# Substitutions in a minibinder against a plant UDP-glycosyltransferase domain

A protein surface made of both helices and strands poses a mixed chemical problem. Its hydrophobic side chains need closely fitting cover, while any backbone amides and charges buried along with them need partners to replace water. The target here, a UDP-glycosyltransferases domain-containing protein from Thalictroideae, presented such a surface to a 77-residue minibinder.

Target sequence: METLPIAKKPHAVCIPLPFQSHINAMLKLAKLLHSKGFHITFVYTEFNHERVLISRGPDSLNGLPDFRFRTIPDGLPPCDINAPQDILTLLDSITKHGLVLVRNLIAKLNDESSTSSSDPPVSCIVSDSIMSCTVEAAGELGIPQVLLWPMSVSVLMIYLHHQLIMEKDLFPLKGI

Starting binder: MSEAVRERLATARRIVDALRDAAKDDRDDIALVYEFRAYPYEPPGTGKPYLVHELKVTLSDDDDEDDVRVYIPVPLN

Co-folded model of the target and the binder:
């Protein structure tokens, strides 16, 4: 029998709701955690990643050895990079595809960790609470989740209860 | 208490401590207003208890400040 945990560098995967104000807030939190010794993986959609490169230059997302940027597709058909994405269409795509995409990214990160001593395994998910797919991903991995939420804890816990209902019932519920 | 629950709580504590320590550092690019509560919560009818850590964080940059609540709900089963 072996006693854990070992005090390793924690690795937070930061997943904002992919709108600018939410991305900005998550980035500030990611920088704070990084300043306190966290390895950071910050997740953009491919669409938002390209927009950042266009607006800030091709080197703007080079990152640091312990603050890295990764992407997931948003599941939408190709669109004008200079036009805003439709909010309802994007949220619908995230609801349909987000869990698989997040699960695959984290699995890839953990695979890379197993072959590199400098890359810690994923320790927690830091996400916008509206990114409901991340709740299931964190649960599957048995790791804690940090949720950014502008509302009361009662509303958050209704949201978590909603997720449990969706896992076990015959009547799907719409998220907020 | 199971080992899995103990590990989740230890990880959550590390995150909370990181936020608390940042609040003490007087950083120019991050200004923190800290509010901490750790409390049990079980959503009604679920049988699924959590220990919830709650913090309020003010995040600043050159142009604005964001007040953000941070919740770390740790399942206890």

All structures and outcomes came from a predictive model, and none was measured. Each round altered the parent, meaning the best design so far. Residues belong to the binder unless identified as the target's.

## Round 1: Pro43His and Leu59Arg

Pro43His with Leu59Arg was predicted to diminish binding sharply, so the starting design remained the parent. Loop residue Pro43 had no steady target contact, and Leu59, in strand 3, only grazed target Ala25. The variant could not be placed reliably. Arginine may have been unwelcome near target Lys28, or losing proline may have loosened the loop.

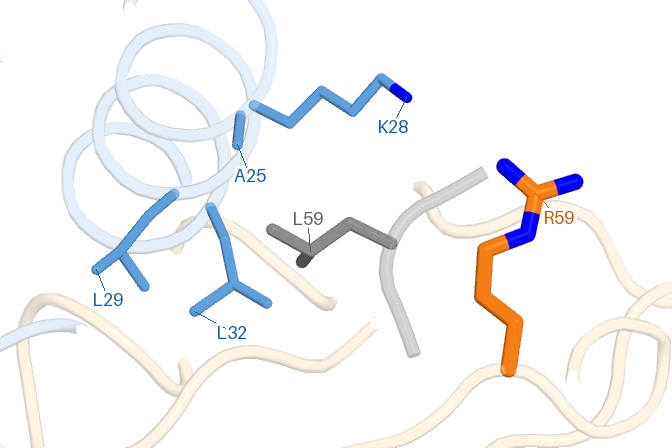
Leu59Arg overlaid on the parent's pose, with the old side chain gray, the new one orange, and target Ala25, Lys28, Leu29 and Leu32 blue. The close-ups each come from a single predicted structure, whose polar contacts are dashed; the text counts only contacts that most of the models share.

## Round 2: Tyr41Gln and Val52Leu

The predicted effect of Tyr41Gln and Val52Leu was strongly negative, and both were dropped. Neither original strand residue touched the target steadily, so contacts did not explain why the variant lacked a convincing binding mode.

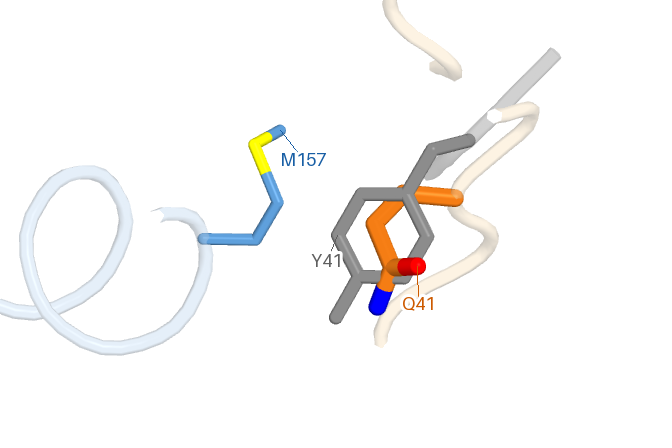
Tyr41Gln overlaid on the parent's pose, with target Met157.

## Round 3: Ile15Val and Arg69Leu

With Ile15Val and Arg69Leu, the design was predicted to bind far more tightly and became the parent. In strand 4, Leu69 kept arginine's backbone hydrogen bond to target Trp149 and added packing against target Trp149 and Met151. In helix 1, the smaller Val15 still met target Phe38 and Val146 but no longer reached target Cys124. Replacing a charge with hydrocarbon beside an indole and a thioether plausibly helped, although neither substitution was tested alone.

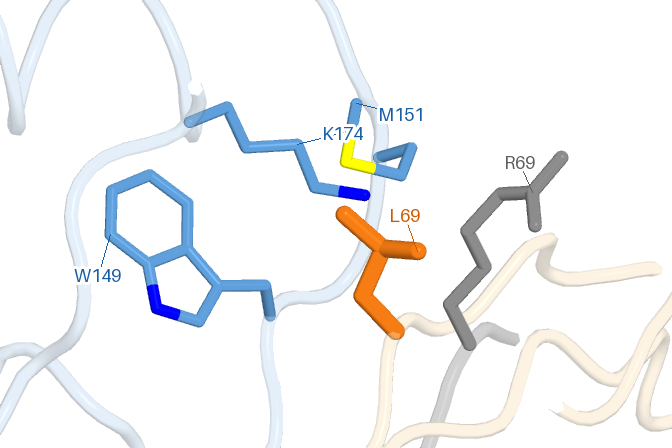
Arg69Leu with target Trp149, Met151 and Lys174.

## Round 4: Asp67Trp and Val70Thr

Asp67Trp plus Val70Thr was predicted to diminish binding greatly and was discarded. Asp67 had packed against target Met151 and bonded to its backbone, while Val70 had brushed target Val146 and Leu147. No dependable complex emerged. A bulky indole or an added hydroxyl may have disturbed the pairing of strand 4 with the target's strand.

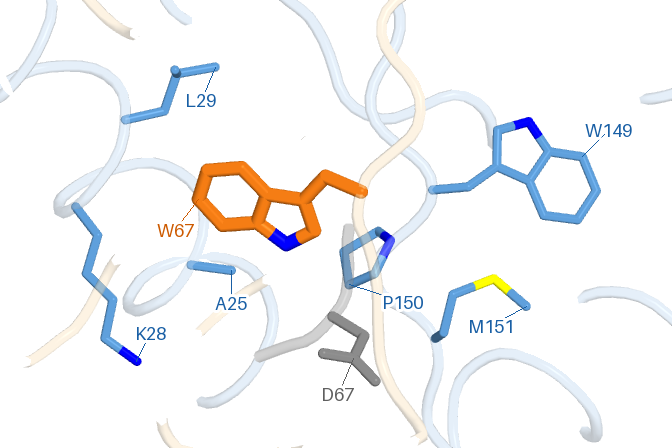
Asp67Trp overlaid on the parent's pose, with target Lys28, Trp149, Pro150 and Met151.

## Round 5: Arg8His and Pro73Arg

Arg8His and Pro73Arg were predicted to boost binding, and both were carried forward. Arg8 had rested against target Gly142, Ile143 and Pro144; histidine kept the latter contacts with Ile143 and Pro144 and hydrogen-bonded to the glycine's backbone. Position 73 traded packing against target Leu147 for a backbone hydrogen bond with target Gln145. Proline has no amide hydrogen, so replacing it may have let the strand pairing extend. The binder also shifted, bringing Val15 onto target Leu33 and moving Thr11 off target Ser123 and Pro144, which further blurred the credit.

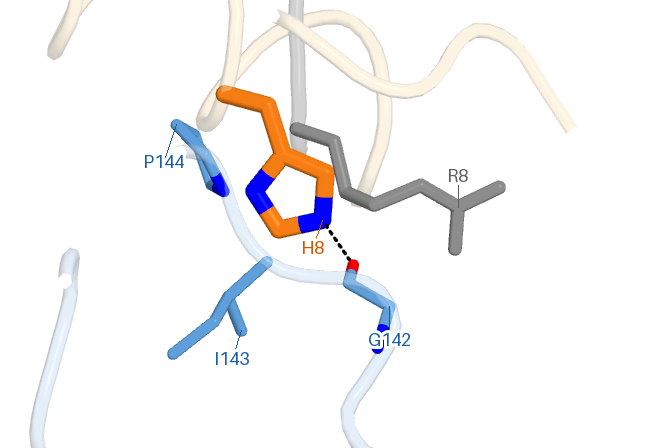
Arg8His with target Gly142, Ile143 and Pro144.

## Round 6: Asp28Phe and Lys56Leu

The variant carrying Asp28Phe and Lys56Leu was predicted to bind more weakly and was set aside. Unlike aspartate, Phe28 reached from its loop to target Leu32 and Ser35, while position 56 stayed off the interface. However, Ile30 lost target Lys28 and Leu59 lost target Ala25. The new packing may have come at the expense of the existing fit.

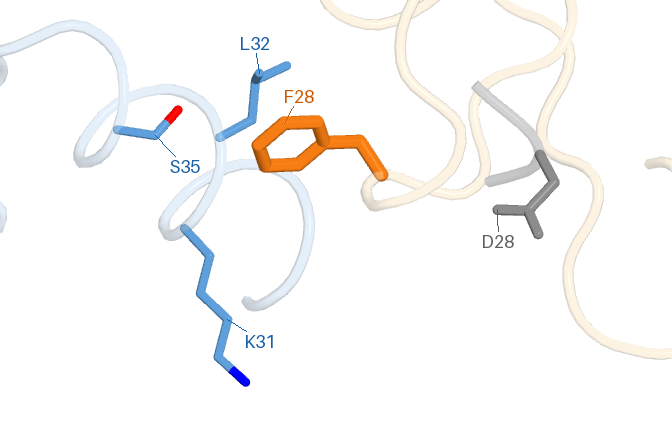
Asp28Phe with target Lys31, Leu32 and Ser35, the parent overlaid on the new pose.

## Round 7: Thr11Val and Val68Ile

Thr11Val and Val68Ile had a negative predicted effect, leaving the parent unchanged. In helix 1, position 11 added target Ser123 to its contact with target Cys124; in strand 4, position 68 added target Leu148 to target Pro150. Meanwhile, Ile30 and Ser60 lost their contacts with target Lys28, perhaps outweighing those gains.

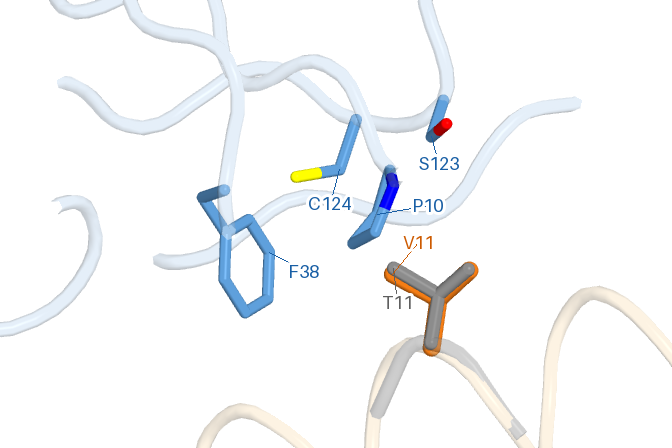
Thr11Val with target Pro10, Phe38, Ser123 and Cys124.

## Round 8: Thr11Val and Tyr34Gln

Pairing Thr11Val with Tyr34Gln was predicted to diminish binding, and neither was kept. Val11 again touched target Ser123 and Cys124, and position 34 made no steady contact in either form. Ile30 and Leu59 lost their packing on the target helix. Both Val11 variants had fared worse, hinting that threonine's hydroxyl suited this spot, though the accompanying substitutions could have been responsible.

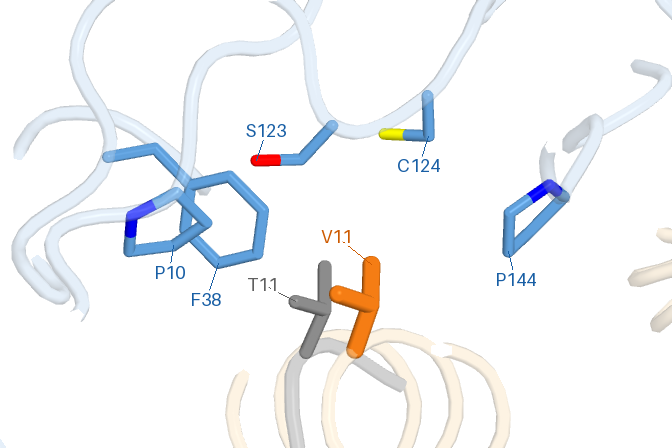
Thr11Val with target Phe38, Ser123, Cys124 and Pro144.

## Round 9: Glu54Leu and Tyr71Glu

Glu54Leu and Tyr71Glu left predicted binding about the same, so the parent stood. Position 54 stayed out of contact. In a shifted pose, Glu71 kept the backbone hydrogen bond to target Leu147 and packed against that residue. It also replaced tyrosine's packing on target Trp149 with a hydrogen bond, possibly an even exchange, since an indole offers both a flat face and an NH donor.

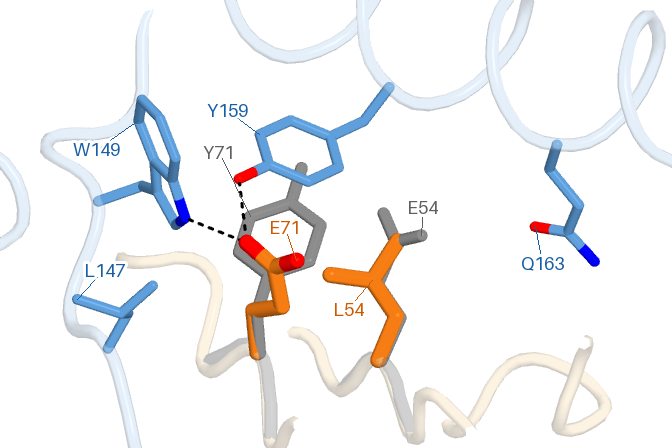
Tyr71Glu and Glu54Leu with target Leu147, Trp149, Tyr159 and Gln163, the parent overlaid on the new pose.

## Round 10: Asp21Ala and Tyr41His

The predicted effect of Asp21Ala with Tyr41His was roughly neutral, and the pair was not adopted. Alanine gave up the salt bridge from helix 1 to target Lys36, while His41 made a new, glancing contact with target Phe171. The bridge may have been worth little, as is common when water competes for exposed charges.

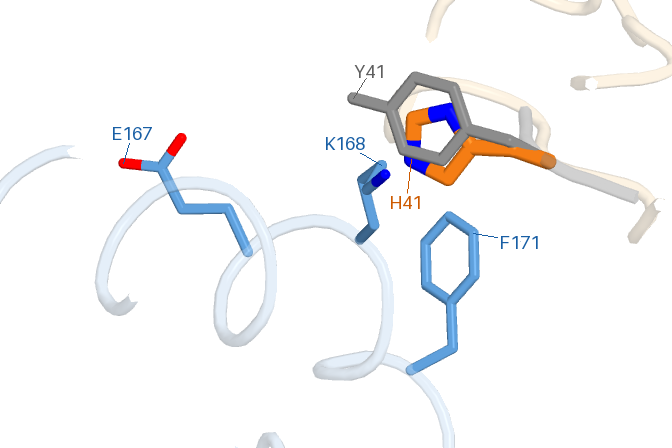
Tyr41His with target Glu167, Lys168 and Phe171, the parent overlaid on the new pose.

## Round 11: His8Gln and Leu69Val

After His8Gln and Leu69Val, the binder was predicted to bind more weakly, so the parent was retained. Gln8 preserved the hydrogen bond to target Gly142 but lost target Ile143. Val69 preserved the backbone bond to target Trp149 but no longer reached target Met151. This suggested that side-chain packing mattered beyond those bonds, although Lys48 also lost its hydrogen bond to target Gly139.

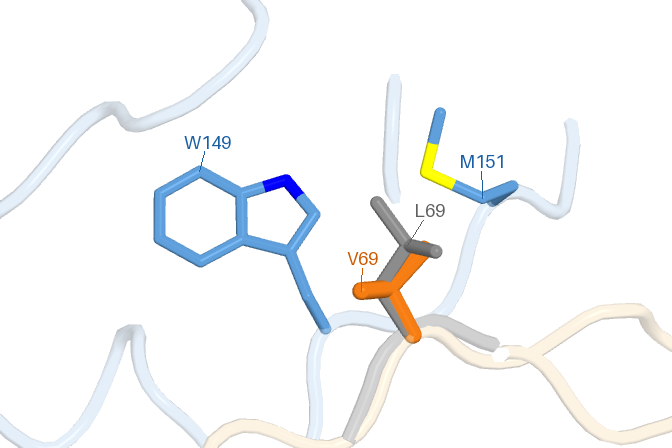
Leu69Val with target Trp149 and Met151.

## Round 12: Lys56Phe and Ile72His

Lys56Phe and Ile72His were predicted to diminish binding severely and were rejected. Lys56 had lain off the interface, whereas Ile72 had sat against target Val146. The variant had no trustworthy placement, conceivably because a polar imidazole was a poor replacement in that aliphatic contact.

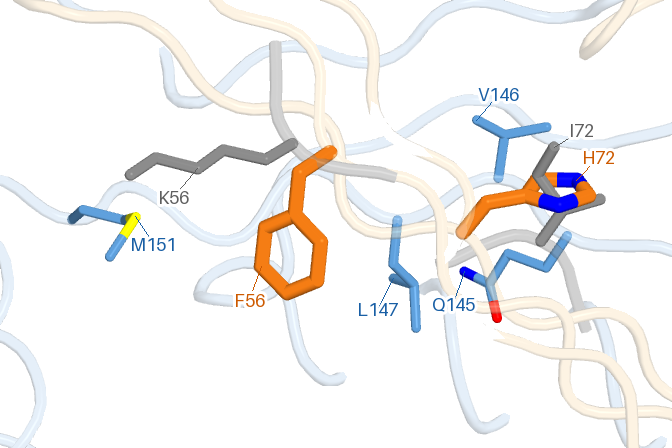
Ile72His and Lys56Phe overlaid on the parent's pose, with target Gln145, Val146, Leu147 and Met151.

## Round 13: Asp28Phe and Tyr71Glu

Combining Asp28Phe with Tyr71Glu made little predicted difference, and the parent stayed. Phe28 gained packing on target Lys31, Leu32 and Ser35, while Glu71 again kept its backbone pairing and hydrogen-bonded to target Trp149. Phe28 thus seemed tolerable, so the decline in round 6 may have involved Lys56Leu.

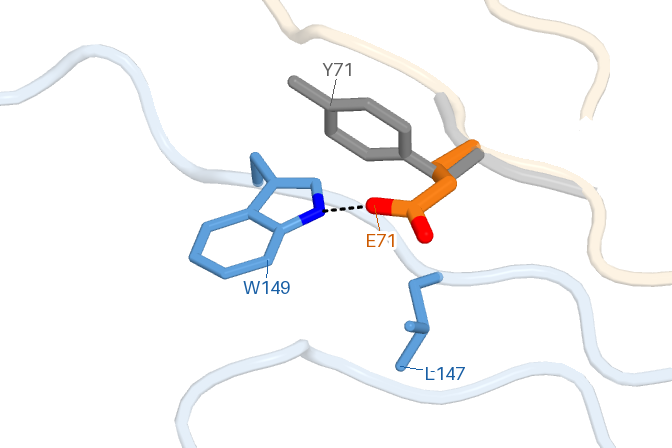
Tyr71Glu with target Leu147 and Trp149.

## Round 14: Val70Phe and Pro75Trp

For Val70Phe with Pro75Trp, the predicted effect was strongly negative, and both were dropped. Pro75 had nestled against target Gly142, Ile143 and Pro144, while Val70 had only skimmed the target strand. The variant's position was uncertain; large aromatic rings may not have fitted where compact residues had sat.

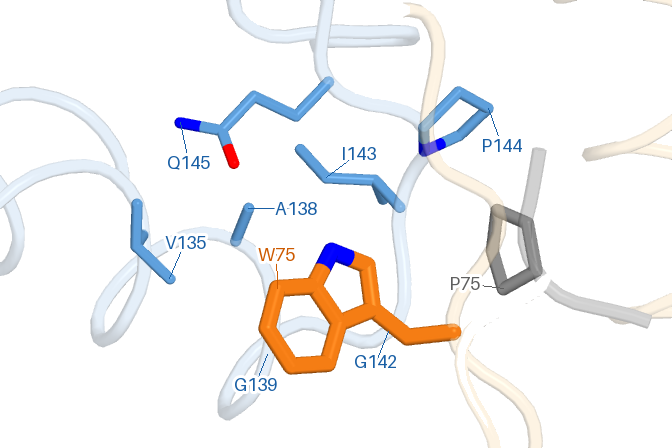
Pro75Trp with target Val135, Gly142, Ile143 and Pro144.

## Round 15: Val70Leu and Pro75Ile

The Val70Leu and Pro75Ile variant was predicted to bind far more weakly and was discarded. Even these aliphatic replacements left no reliable complex. Proline's ring may have been needed against the target loop, or valine's shape within strand 4. Every substitution of Val70 had accompanied a large decline, but none was isolated.

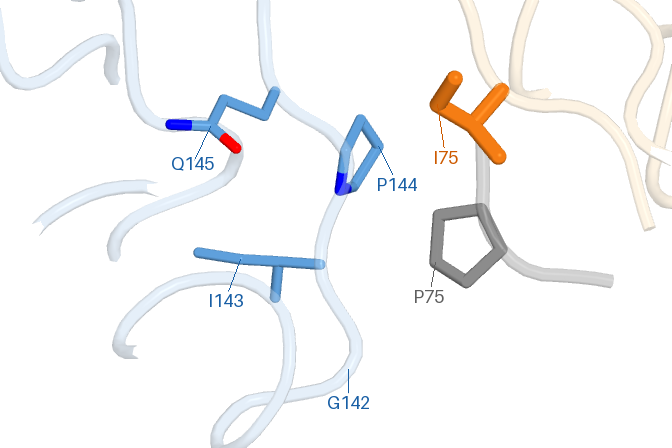
Pro75Ile overlaid on the parent's pose, with target Gly142, Ile143, Pro144 and Gln145.

## Round 16: Val15Ala and Ala18Gly

Val15Ala and Ala18Gly were predicted to diminish binding and were not kept. Val15 had covered target Leu33, Phe38 and Val146, and Ala18 had met target Leu32 and Lys36. Their replacements scarcely reached the surface, and the Asp21 salt bridge disappeared. Trimming probably left this hydrophobic patch underfilled, and glycine may also have destabilized helix 1.

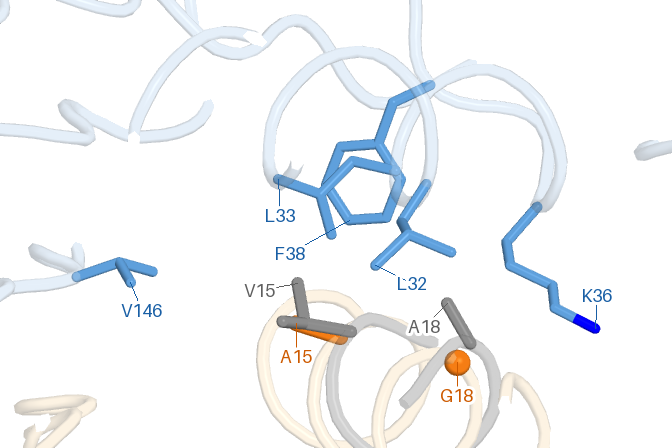
Val15Ala and Ala18Gly with target Leu32, Leu33, Lys36, Phe38 and Val146.

## Round 17: Ala22Ile and Tyr71Gly

Ala22Ile with Tyr71Gly had a large negative predicted effect and was rejected. Ile22 kept alanine's contact with target Leu32 and added target Lys36. Gly71, however, lost both the backbone bond to target Leu147 and the packing on target Trp149. The pose shifted, and Leu69 left target Met151. Since glutamate had been tolerated at 71, glycine's flexibility was a likelier cause than the missing ring, though Ile22 may have contributed.

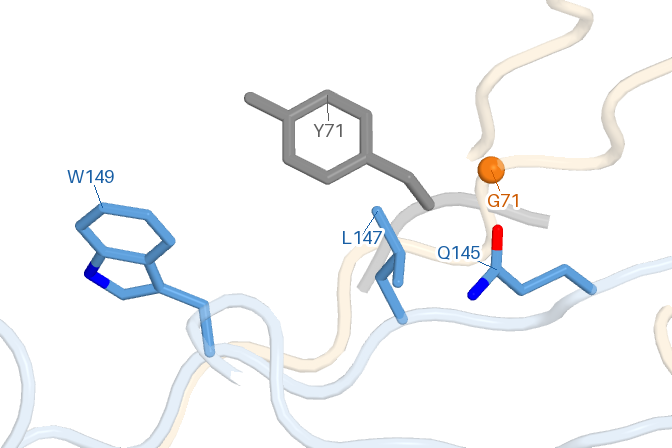
Tyr71Gly with target Gln145, Leu147 and Trp149.

## The final design and what the target wanted

The best design came from round 5 and carried Arg8His, Ile15Val, Arg69Leu and Pro73Arg. It was predicted to bind far more tightly than the starting binder.

Final sequence: MSEAVREHLATARRVVDALRDAAKDDRDDIALVYEFRAYPYEPPGTGKPYLVHELKVTLSDDDDEDDVLVYIRVPLN

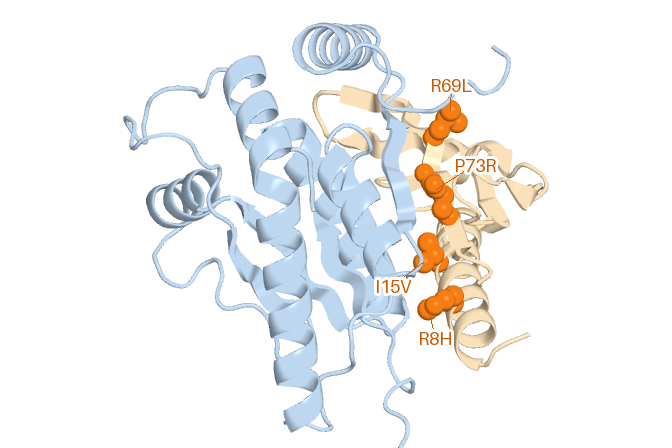
The final complex, with the target pale blue, the binder pale orange, and side chains that differ from the start as orange spheres.

The predictions favored a binder strand whose backbone at 69, 71 and 73 paired with target Trp149, Leu147 and Gln145. That meant a hydrophobic side chain long enough to reach target Met151 at 69, tyrosine or glutamate at 71, and a residue with an amide hydrogen at 73. Val70, Ile72 and Pro75 were best left in place.

On helix 1, the predictions favored histidine at 8 against the target loop, threonine at 11, and small hydrophobic side chains at 15 and 18 over target Leu32, Leu33 and Phe38. Ile30, Ser60 and Asp61 held target Lys28, and several poorer variants lost part of that grip.

Since substitutions always came in pairs, the warnings were inferences: avoid glycine or added bulk in the pairing strand, polarity against target Val146, over-trimming of the helix face, and extra hydrophobic contacts that displace existing ones.